The target was a DUF503 domain-containing protein from Pseudomonadota.

Target sequence: MPFSRIDNLPEGTLDADVWVAVVSLHLPEAQSLKGRRALVHPIVERAAKAGFAAADLSKGDRWQRAELAFAAVGRPGSGLKDRLSLFVDDLSRDPRLALLDVALEER

Starting nanobody, numbered sequentially along the chain: QVQLVESGGGLVQAGGSLRLSCAASGFTVSSYVMHWYRQAPGKEREWVAAIREGDGSTHYADSVKGRFTISRDNAKNTVYLQMNSLKPEDTAVYYCNVLVLLRPGDFGVYWGQGTQVTVSA

Co-folded model of the target and the binder:
């Protein structure tokens, strides 16, 4: 009878890395809350296609500002931080927006 | 260490011209999107212009199109804003801005200290 896989697992074998990026955006072309959503929605879709979860954290009536979160999970050492960083860097190349703040954290 | 230093501001009569400079160190200006912003007293910071990495394509706010030109000199690692046909409503502190990826997970958002432009009637 084989031992339970749990009984024999080395410490940390079930670990996963979780990385979150939170970005603050300036959206110069937004002229309404509807306009903000129209600029943010394609960013959320790009994140999903790149394999990231995305959330719009924006508050209030400041339609030229948006707060977005992007998250990924993966195996330790799988380059998750690097891939998330490159996604944010690529996002920063869009002239329709400016990144005013970026925080990248392991969770 | 990334640093941005604006210069070239001053007092000018309406219809006049000024050229602003943003001298950069700690990164290569042609590798990032560089922005100009301005802030008038009592107002929120307003985007003015951007120049893209690589080919240097340019983008402008509607309020400045046809009057302002963003450019760069890669040898001097400097971004410029040529401002022509200045109006009193162009009066503001002008800032340059960049987001730099220094290393994976190590982003910096940088602003210069600004340069004052005052346009008298």
């Amino acid at each position: 009878m084989p031992f339970s896989r749990i009984d024999n697992l080395p410490e940390g074998t079930l670990d996963a890395d979780v990385w979150v990026a939170v970005v603050s955006l300036h959206l110069p072309e937004a002229q309404s809350l509807k306009g903000r959503r129209a600029l943010v929605h394609p960013i959320v879709e790009r994140a999903a296609k790149a394999g990231f979860a995305a959330a719009d954290l924006s508050k209030g009536d400041r339609w030229q500002r948006a707060e977005l979160a992007f998250a990924a999970v993966g195996r330790p050492g799988s380059g998750l931080k690097d891939r998330l960083s490159l996604f944010v860097d690529d996002l920063s190349r869009d002239p329709r927006l400016a990144l005013l703040d970026v925080a990248l954290e392991e969770r | 260490q990334v640093q941005l230093v604006e210069s070239g501001g001053g007092l000018v009569q309406a219809g006049g011209s000024l050229r602003l400079s943003c001298a950069a160190s700690g990164f290569t200006v042609s590798s990032y999107v560089m922005h100009w912003y301005r802030q008038a007293p009592g107002k929120e910071r307003e985007w003015v212009a951007a120049i893209r990495e690589g080919d240097g394509s340019t983008h402008y706010a509607d309020s400045v199109k046809g009057r302002f030109t963003i450019s760069r000199d890669n040898a001097k690692n400097t971004v410029y804003l040529q401002m022509n046909s200045l109006k009193p409503e162009d009066t503001a502190v002008y800032y340059c801005n960049v987001l730099v990826l220094l290393r994976p997970g190590d982003f910096g958002v940088y602003w210069g200290q600004g340069t004052q432009v005052t346009v008298s009637a």

All structures were predicted, and every binding outcome was computed from them rather than measured.

## Variant 1: position 52

The mutation R to L at position 52, placed in the starting design, shifted predicted binding very unfavorably. In CDR2, R52 had packed against P95 in a target loop. With leucine, the complex could not be modelled reliably, leaving the cause unclear.

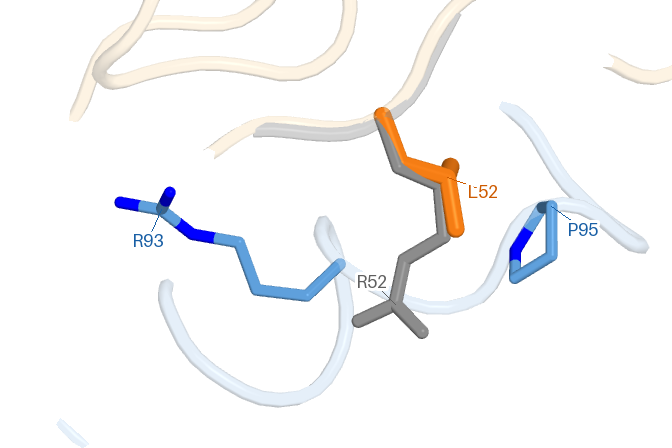
R to L at position 52, overlaid on the earlier pose, with the old side chain in gray, the new one in orange and target R93 and P95 in blue. Each close-up shows one of several predicted models, with close polar atoms joined by dashes; some don't hold up in repeat predictions, and the text doesn't count them.

## Variant 2: position 105

Grafting G to W at position 105 onto the starting design greatly loosened its predicted grip. The backbone of G105, in CDR3, had hydrogen-bonded to S85 on a target helix. No dependable binding mode emerged for the variant, possibly because this turn could not accommodate a large side chain.

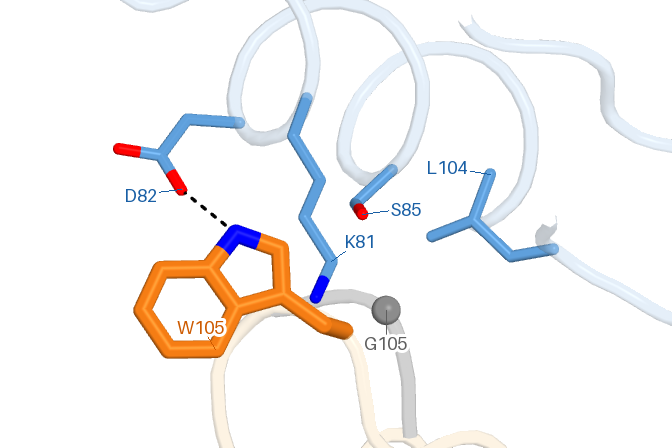
G to W at position 105, with target K81, D82, S85 and L104.

## Variant 3: position 102

In the presence of L to P at position 102, modelled binding appeared severely diminished. Binder L102 had made no consistent target contact, yet the variant's placement became uncertain. Proline restricts the backbone and may have distorted CDR3.

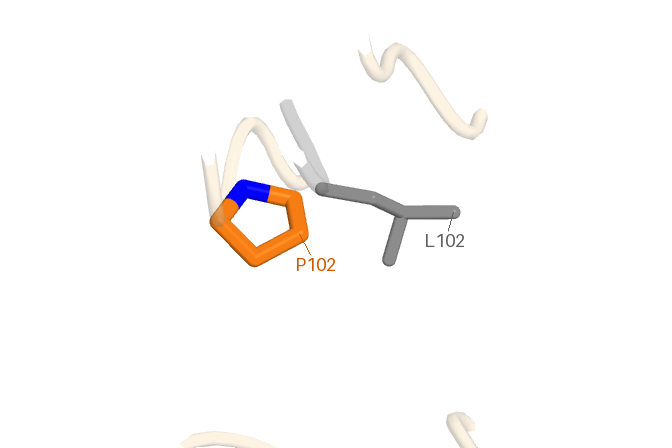
L to P at position 102, with no target residue near enough to be drawn.

## Variant 4: position 52

Following R to S at position 52, the complex showed improved predicted binding. Serine only grazed target P95, where arginine had packed, so added contact did not explain the gain. Given the leucine result, a small polar residue may have fitted this site better than a bulkier one. This variant became the current lead.

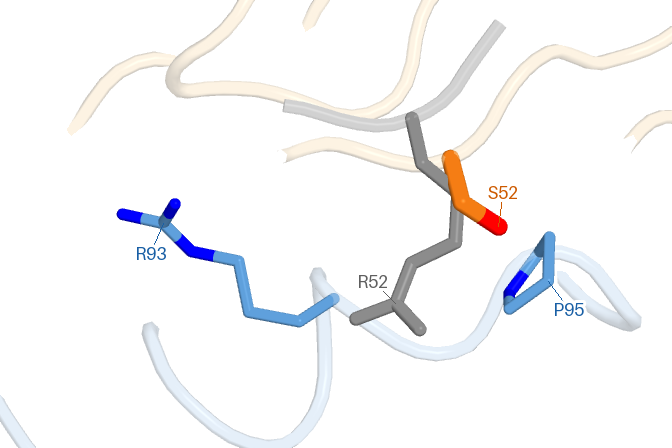
R to S at position 52, with target R93 and P95.

## Variant 5: position 109

When V to W at position 109 was introduced, the complex was predicted to be weaker. In CDR3, valine had rested on target L100, whereas tryptophan spread along the target strand from L99 to V102. Framework contacts formed with target R65, A98 and L100, but binder Y37 lost its hydrogen bond and packing with target H26, and binder L99 left target L99. The large ring probably shifted the binder. V109 was kept.

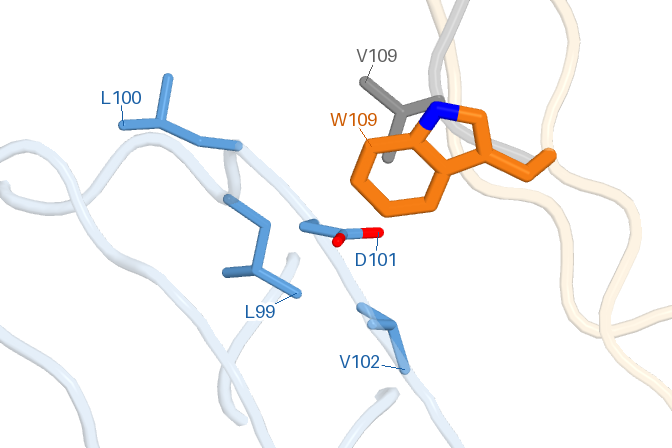
V to W at position 109, with target L99, L100, D101 and V102.

## Variant 6: position 33

The variant with V to Q at position 33 showed far poorer predicted binding. In CDR1, valine had packed against target R93 and P95, while glutamine merely brushed the stretch from S92 to L97. Binder F107 also lost target D89, and new contacts, including a salt bridge from binder E53 to target R93, did not compensate. The site seemed to prefer a compact nonpolar group.

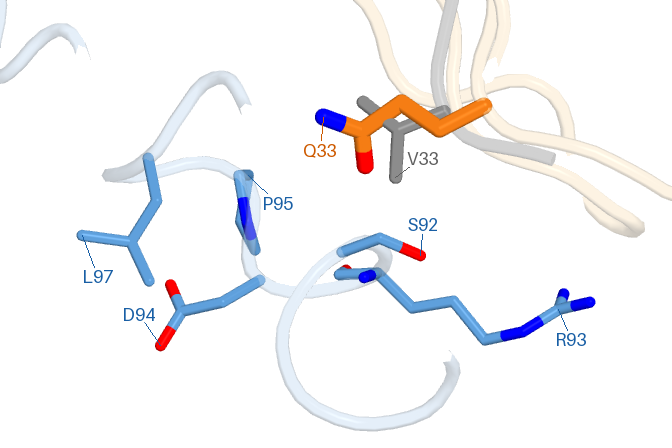
V to Q at position 33, with target S92, R93, D94, P95 and L97.

## Variant 7: position 50

Placing A to M at position 50 in the current lead shifted predicted binding sharply for the worse. This CDR2 alanine had scarcely reached target P95. Methionine packed against it, but binder V33 lost its own contact there, suggesting that the longer chain crowded out a useful neighbor.

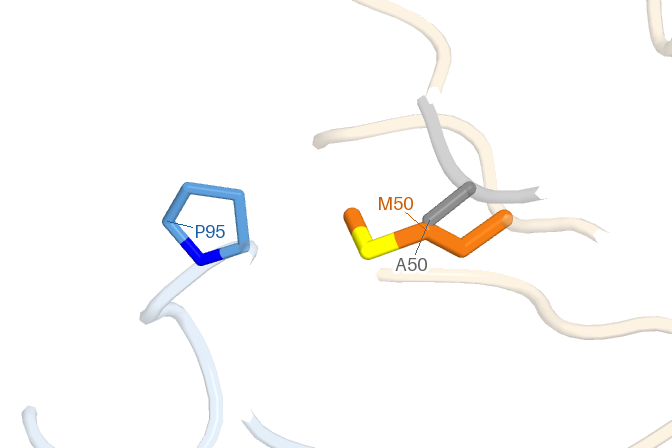
A to M at position 50, with target P95.

## Variant 8: position 53

Grafting E to T at position 53 onto the current lead loosened its modelled grip. The CDR2 glutamate had lain against target R93, which threonine hardly reached. The loss of both length and negative charge beside an arginine was a plausible cause.

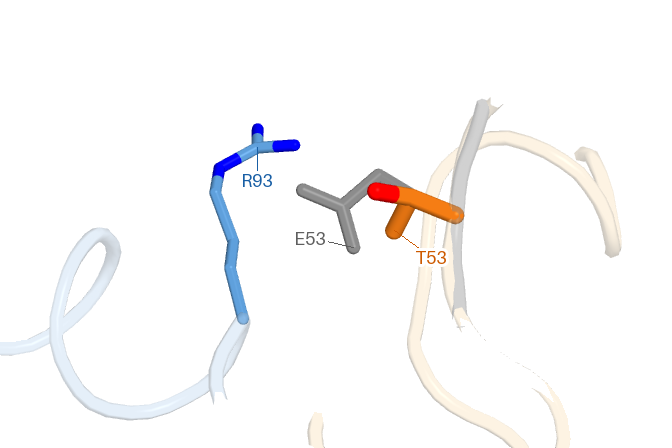
E to T at position 53, with target R93.

## Variant 9: position 107

With F to W at position 107, predicted binding appeared much diminished. The CDR3 phenylalanine had packed between target helix residues S85, V88 and D89 and strand residue V102. Tryptophan traded D89 for target L104, and binder P104 came away from target D82. The larger ring may have pushed the loop off the helix.

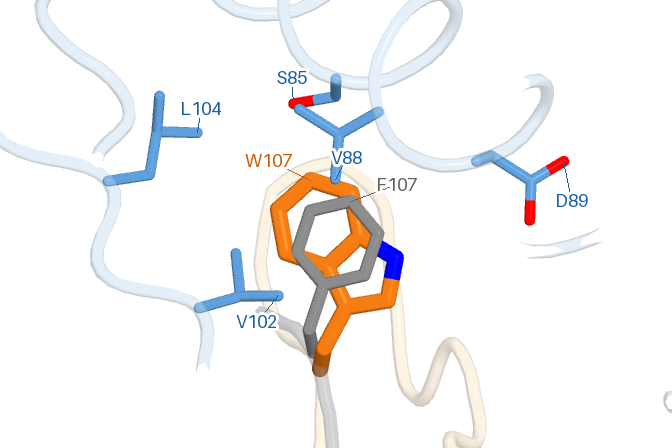
F to W at position 107, with target S85, V88, D89, V102 and L104.

## Variant 10: position 33

Following V to K at position 33, the complex showed badly impaired predicted binding. Lysine still packed on target R93 and hydrogen-bonded to the backbone of target D94 and L97, but gave up P95. The framework gained contacts with target R65 and L100, while the Y37 hydrogen bond to target H26 disappeared, as did F107 packing on target D89 and V109 packing on target L100. Like glutamine, a long polar chain appeared to be a poor substitute for valine.

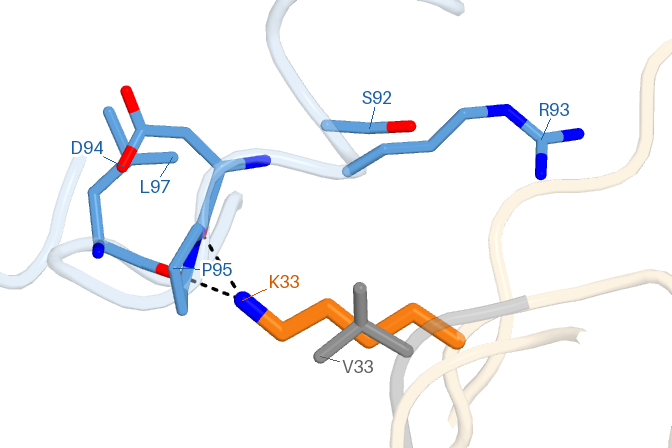
V to K at position 33, with target S92, R93, D94, P95 and L97.

## Variant 11: position 105

When G to D at position 105 was introduced, the modelled complex was weaker. A salt bridge with target K81 replaced the backbone hydrogen bond to target S85. Further contacts with target R65, D89 and L100 did not offset the change. Together with the tryptophan result, this suggested that glycine let the loop approach the helix closely.

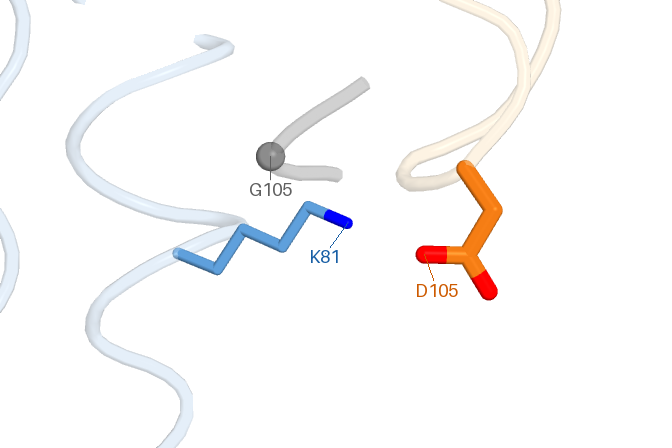
G to D at position 105, with the earlier binder overlaid on the new pose and target K81 shown.

## Variant 12: position 101

The variant with L to N at position 101 showed essentially unchanged predicted binding. In CDR3, leucine had packed on target D89, and asparagine hydrogen-bonded to it instead, while binder P104 lost target D82. These changes may have balanced out, and the current lead kept its leucine.

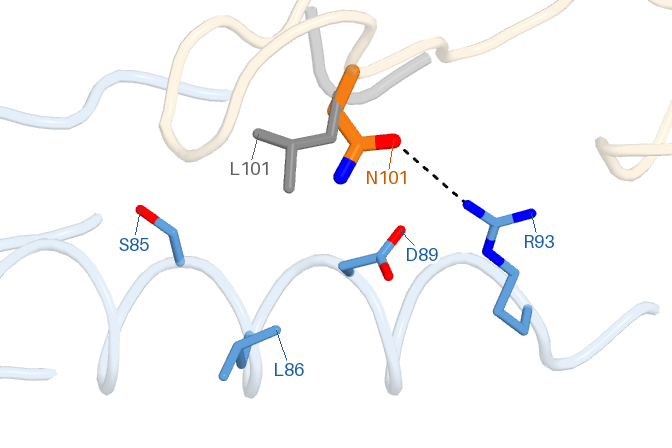
L to N at position 101, with target S85, L86, D89 and R93.

## Variant 13: position 99

The mutation L to F at position 99, placed in the current lead, shifted predicted binding favorably. The CDR3 leucine had packed only on target L99. Phenylalanine also reached target V88, D89, S92 and V102, apparently filling the largely nonpolar groove between helix and strand. Binder F107 gave up V88 and D89, while binder V109 gained target L99 and D101, and binder E53 went from packing on target R93 to a salt bridge. F99 was carried forward alongside S52.

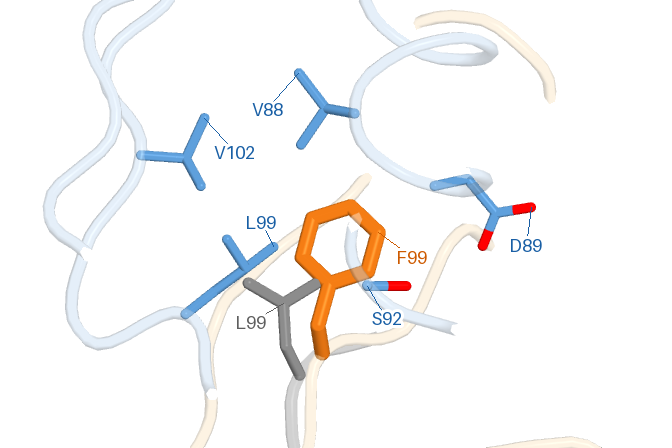
L to F at position 99, with target V88, D89, S92, L99 and V102.

## Variant 14: position 53

Grafting E to W at position 53 onto the current lead loosened its predicted grip. Tryptophan packed on target R93 and hydrogen-bonded to its backbone, but the salt bridge was gone. As with threonine, a neutral residue seemed a poorer partner for this arginine than glutamate.

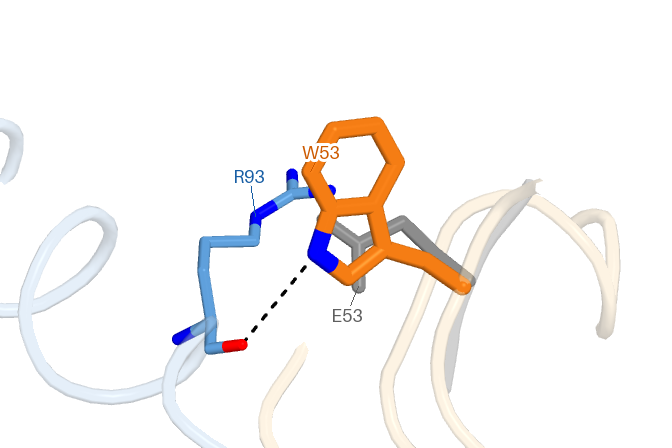
E to W at position 53, with target R93.

## Variant 15: position 104

In the presence of P to S at position 104, computed binding appeared greatly diminished. The CDR3 proline had packed on target D82, whereas serine held no lasting contact. Binder G105 lost its hydrogen bond to target S85 and binder V109 left target L99, although E53 added packing on target R93. Proline's rigidity may have held the loop against the helix.

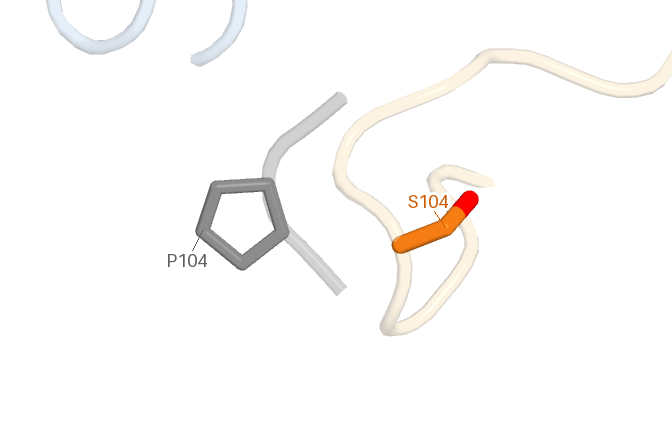
P to S at position 104, with the earlier binder overlaid on the new pose and no target residue near enough to be drawn.

## Variant 16: position 107

Following F to M at position 107, the complex showed improved predicted binding. Methionine kept the ring's contacts with target S85, V102 and L104 and regained target V88. Binder N97 and W111 formed hydrogen bonds to the backbone of target L99 and L100, respectively, and binder V109 reached target V102. Where tryptophan had earlier seemed too bulky, a slim, flexible chain may have settled beside F99 and let the binder approach the strand. M107 joined the current lead.

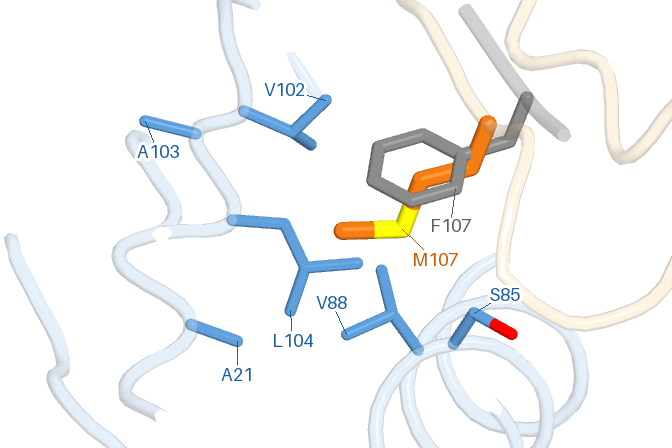
F to M at position 107, with target A21, S85, V88, V102, A103 and L104.

## Variant 17: position 104

When P to A at position 104 was introduced, the predicted complex was weaker. Alanine still packed on target D82, so the contacts did not account for the decline. With serine also unfavorable, proline's value probably lay partly in shaping the loop.

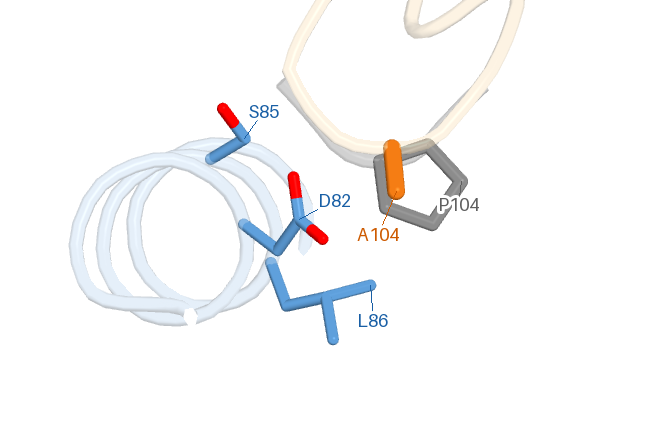
P to A at position 104, with target D82, S85 and L86.

## Variant 18: position 35

The variant with H to L at position 35 showed poorer predicted binding. The CDR1 histidine had packed on target A98, whereas leucine only skimmed target P95 and A98. Binder N97 also lost its hydrogen bond to the backbone of target L99, suggesting that histidine helped seat its neighbor. H35 was kept.

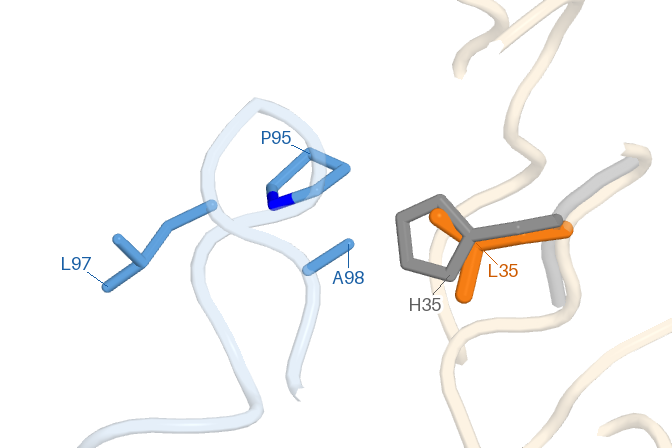
H to L at position 35, with target P95, L97 and A98.

## Final design and target preferences

Variant 16, carrying S52, F99 and M107, was the best design overall. Its interface was modelled with confidence, and it was predicted to bind far better than the starting nanobody.

Final sequence: QVQLVESGGGLVQAGGSLRLSCAASGFTVSSYVMHWYRQAPGKEREWVAAISEGDGSTHYADSVKGRFTISRDNAKNTVYLQMNSLKPEDTAVYYCNVFVLLRPGDMGVYWGQGTQVTVSA

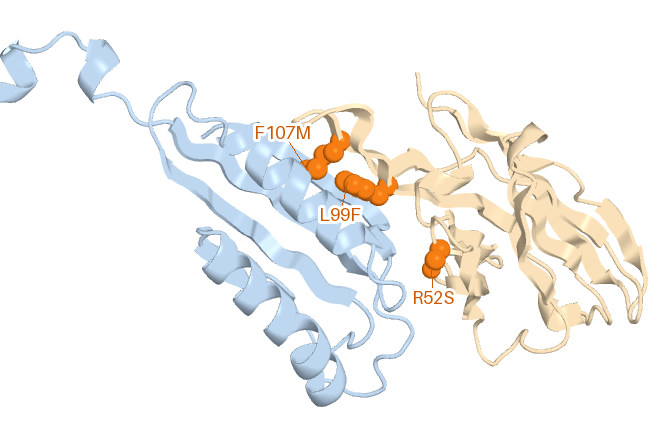
The final complex, with the target in pale blue, the binder in pale orange and the side chains that differ from the start as orange spheres.

The predictions favored nonpolar packing between the target helix bearing S85, V88 and D89 and the strand from L99 to L104. This was best supplied by an aromatic ring at binder position 99, a flexible hydrophobic chain at 107 and a compact one at 109. Binder P104 and G105 were preferred against the helix, while position 101 tolerated leucine or asparagine.

Around target R93, P95 and A98, the predictions favored valine at binder position 33, histidine at 35, small residues at 50 and 52, and an acidic residue at 53. In the final model, framework Y37 and W47 covered target H26, E44 paired with target R62 and R65, and W111 and the CDR3 residue N97 bonded to the target strand's backbone, although none of these binder residues was varied.

The predictions argued against tryptophan at binder positions 53, 105, 107 and 109, long polar chains at 33, methionine at 50, leucine at 35 or 52, proline at 102, and replacing P104 or G105. New contacts often failed to help when they displaced existing ones.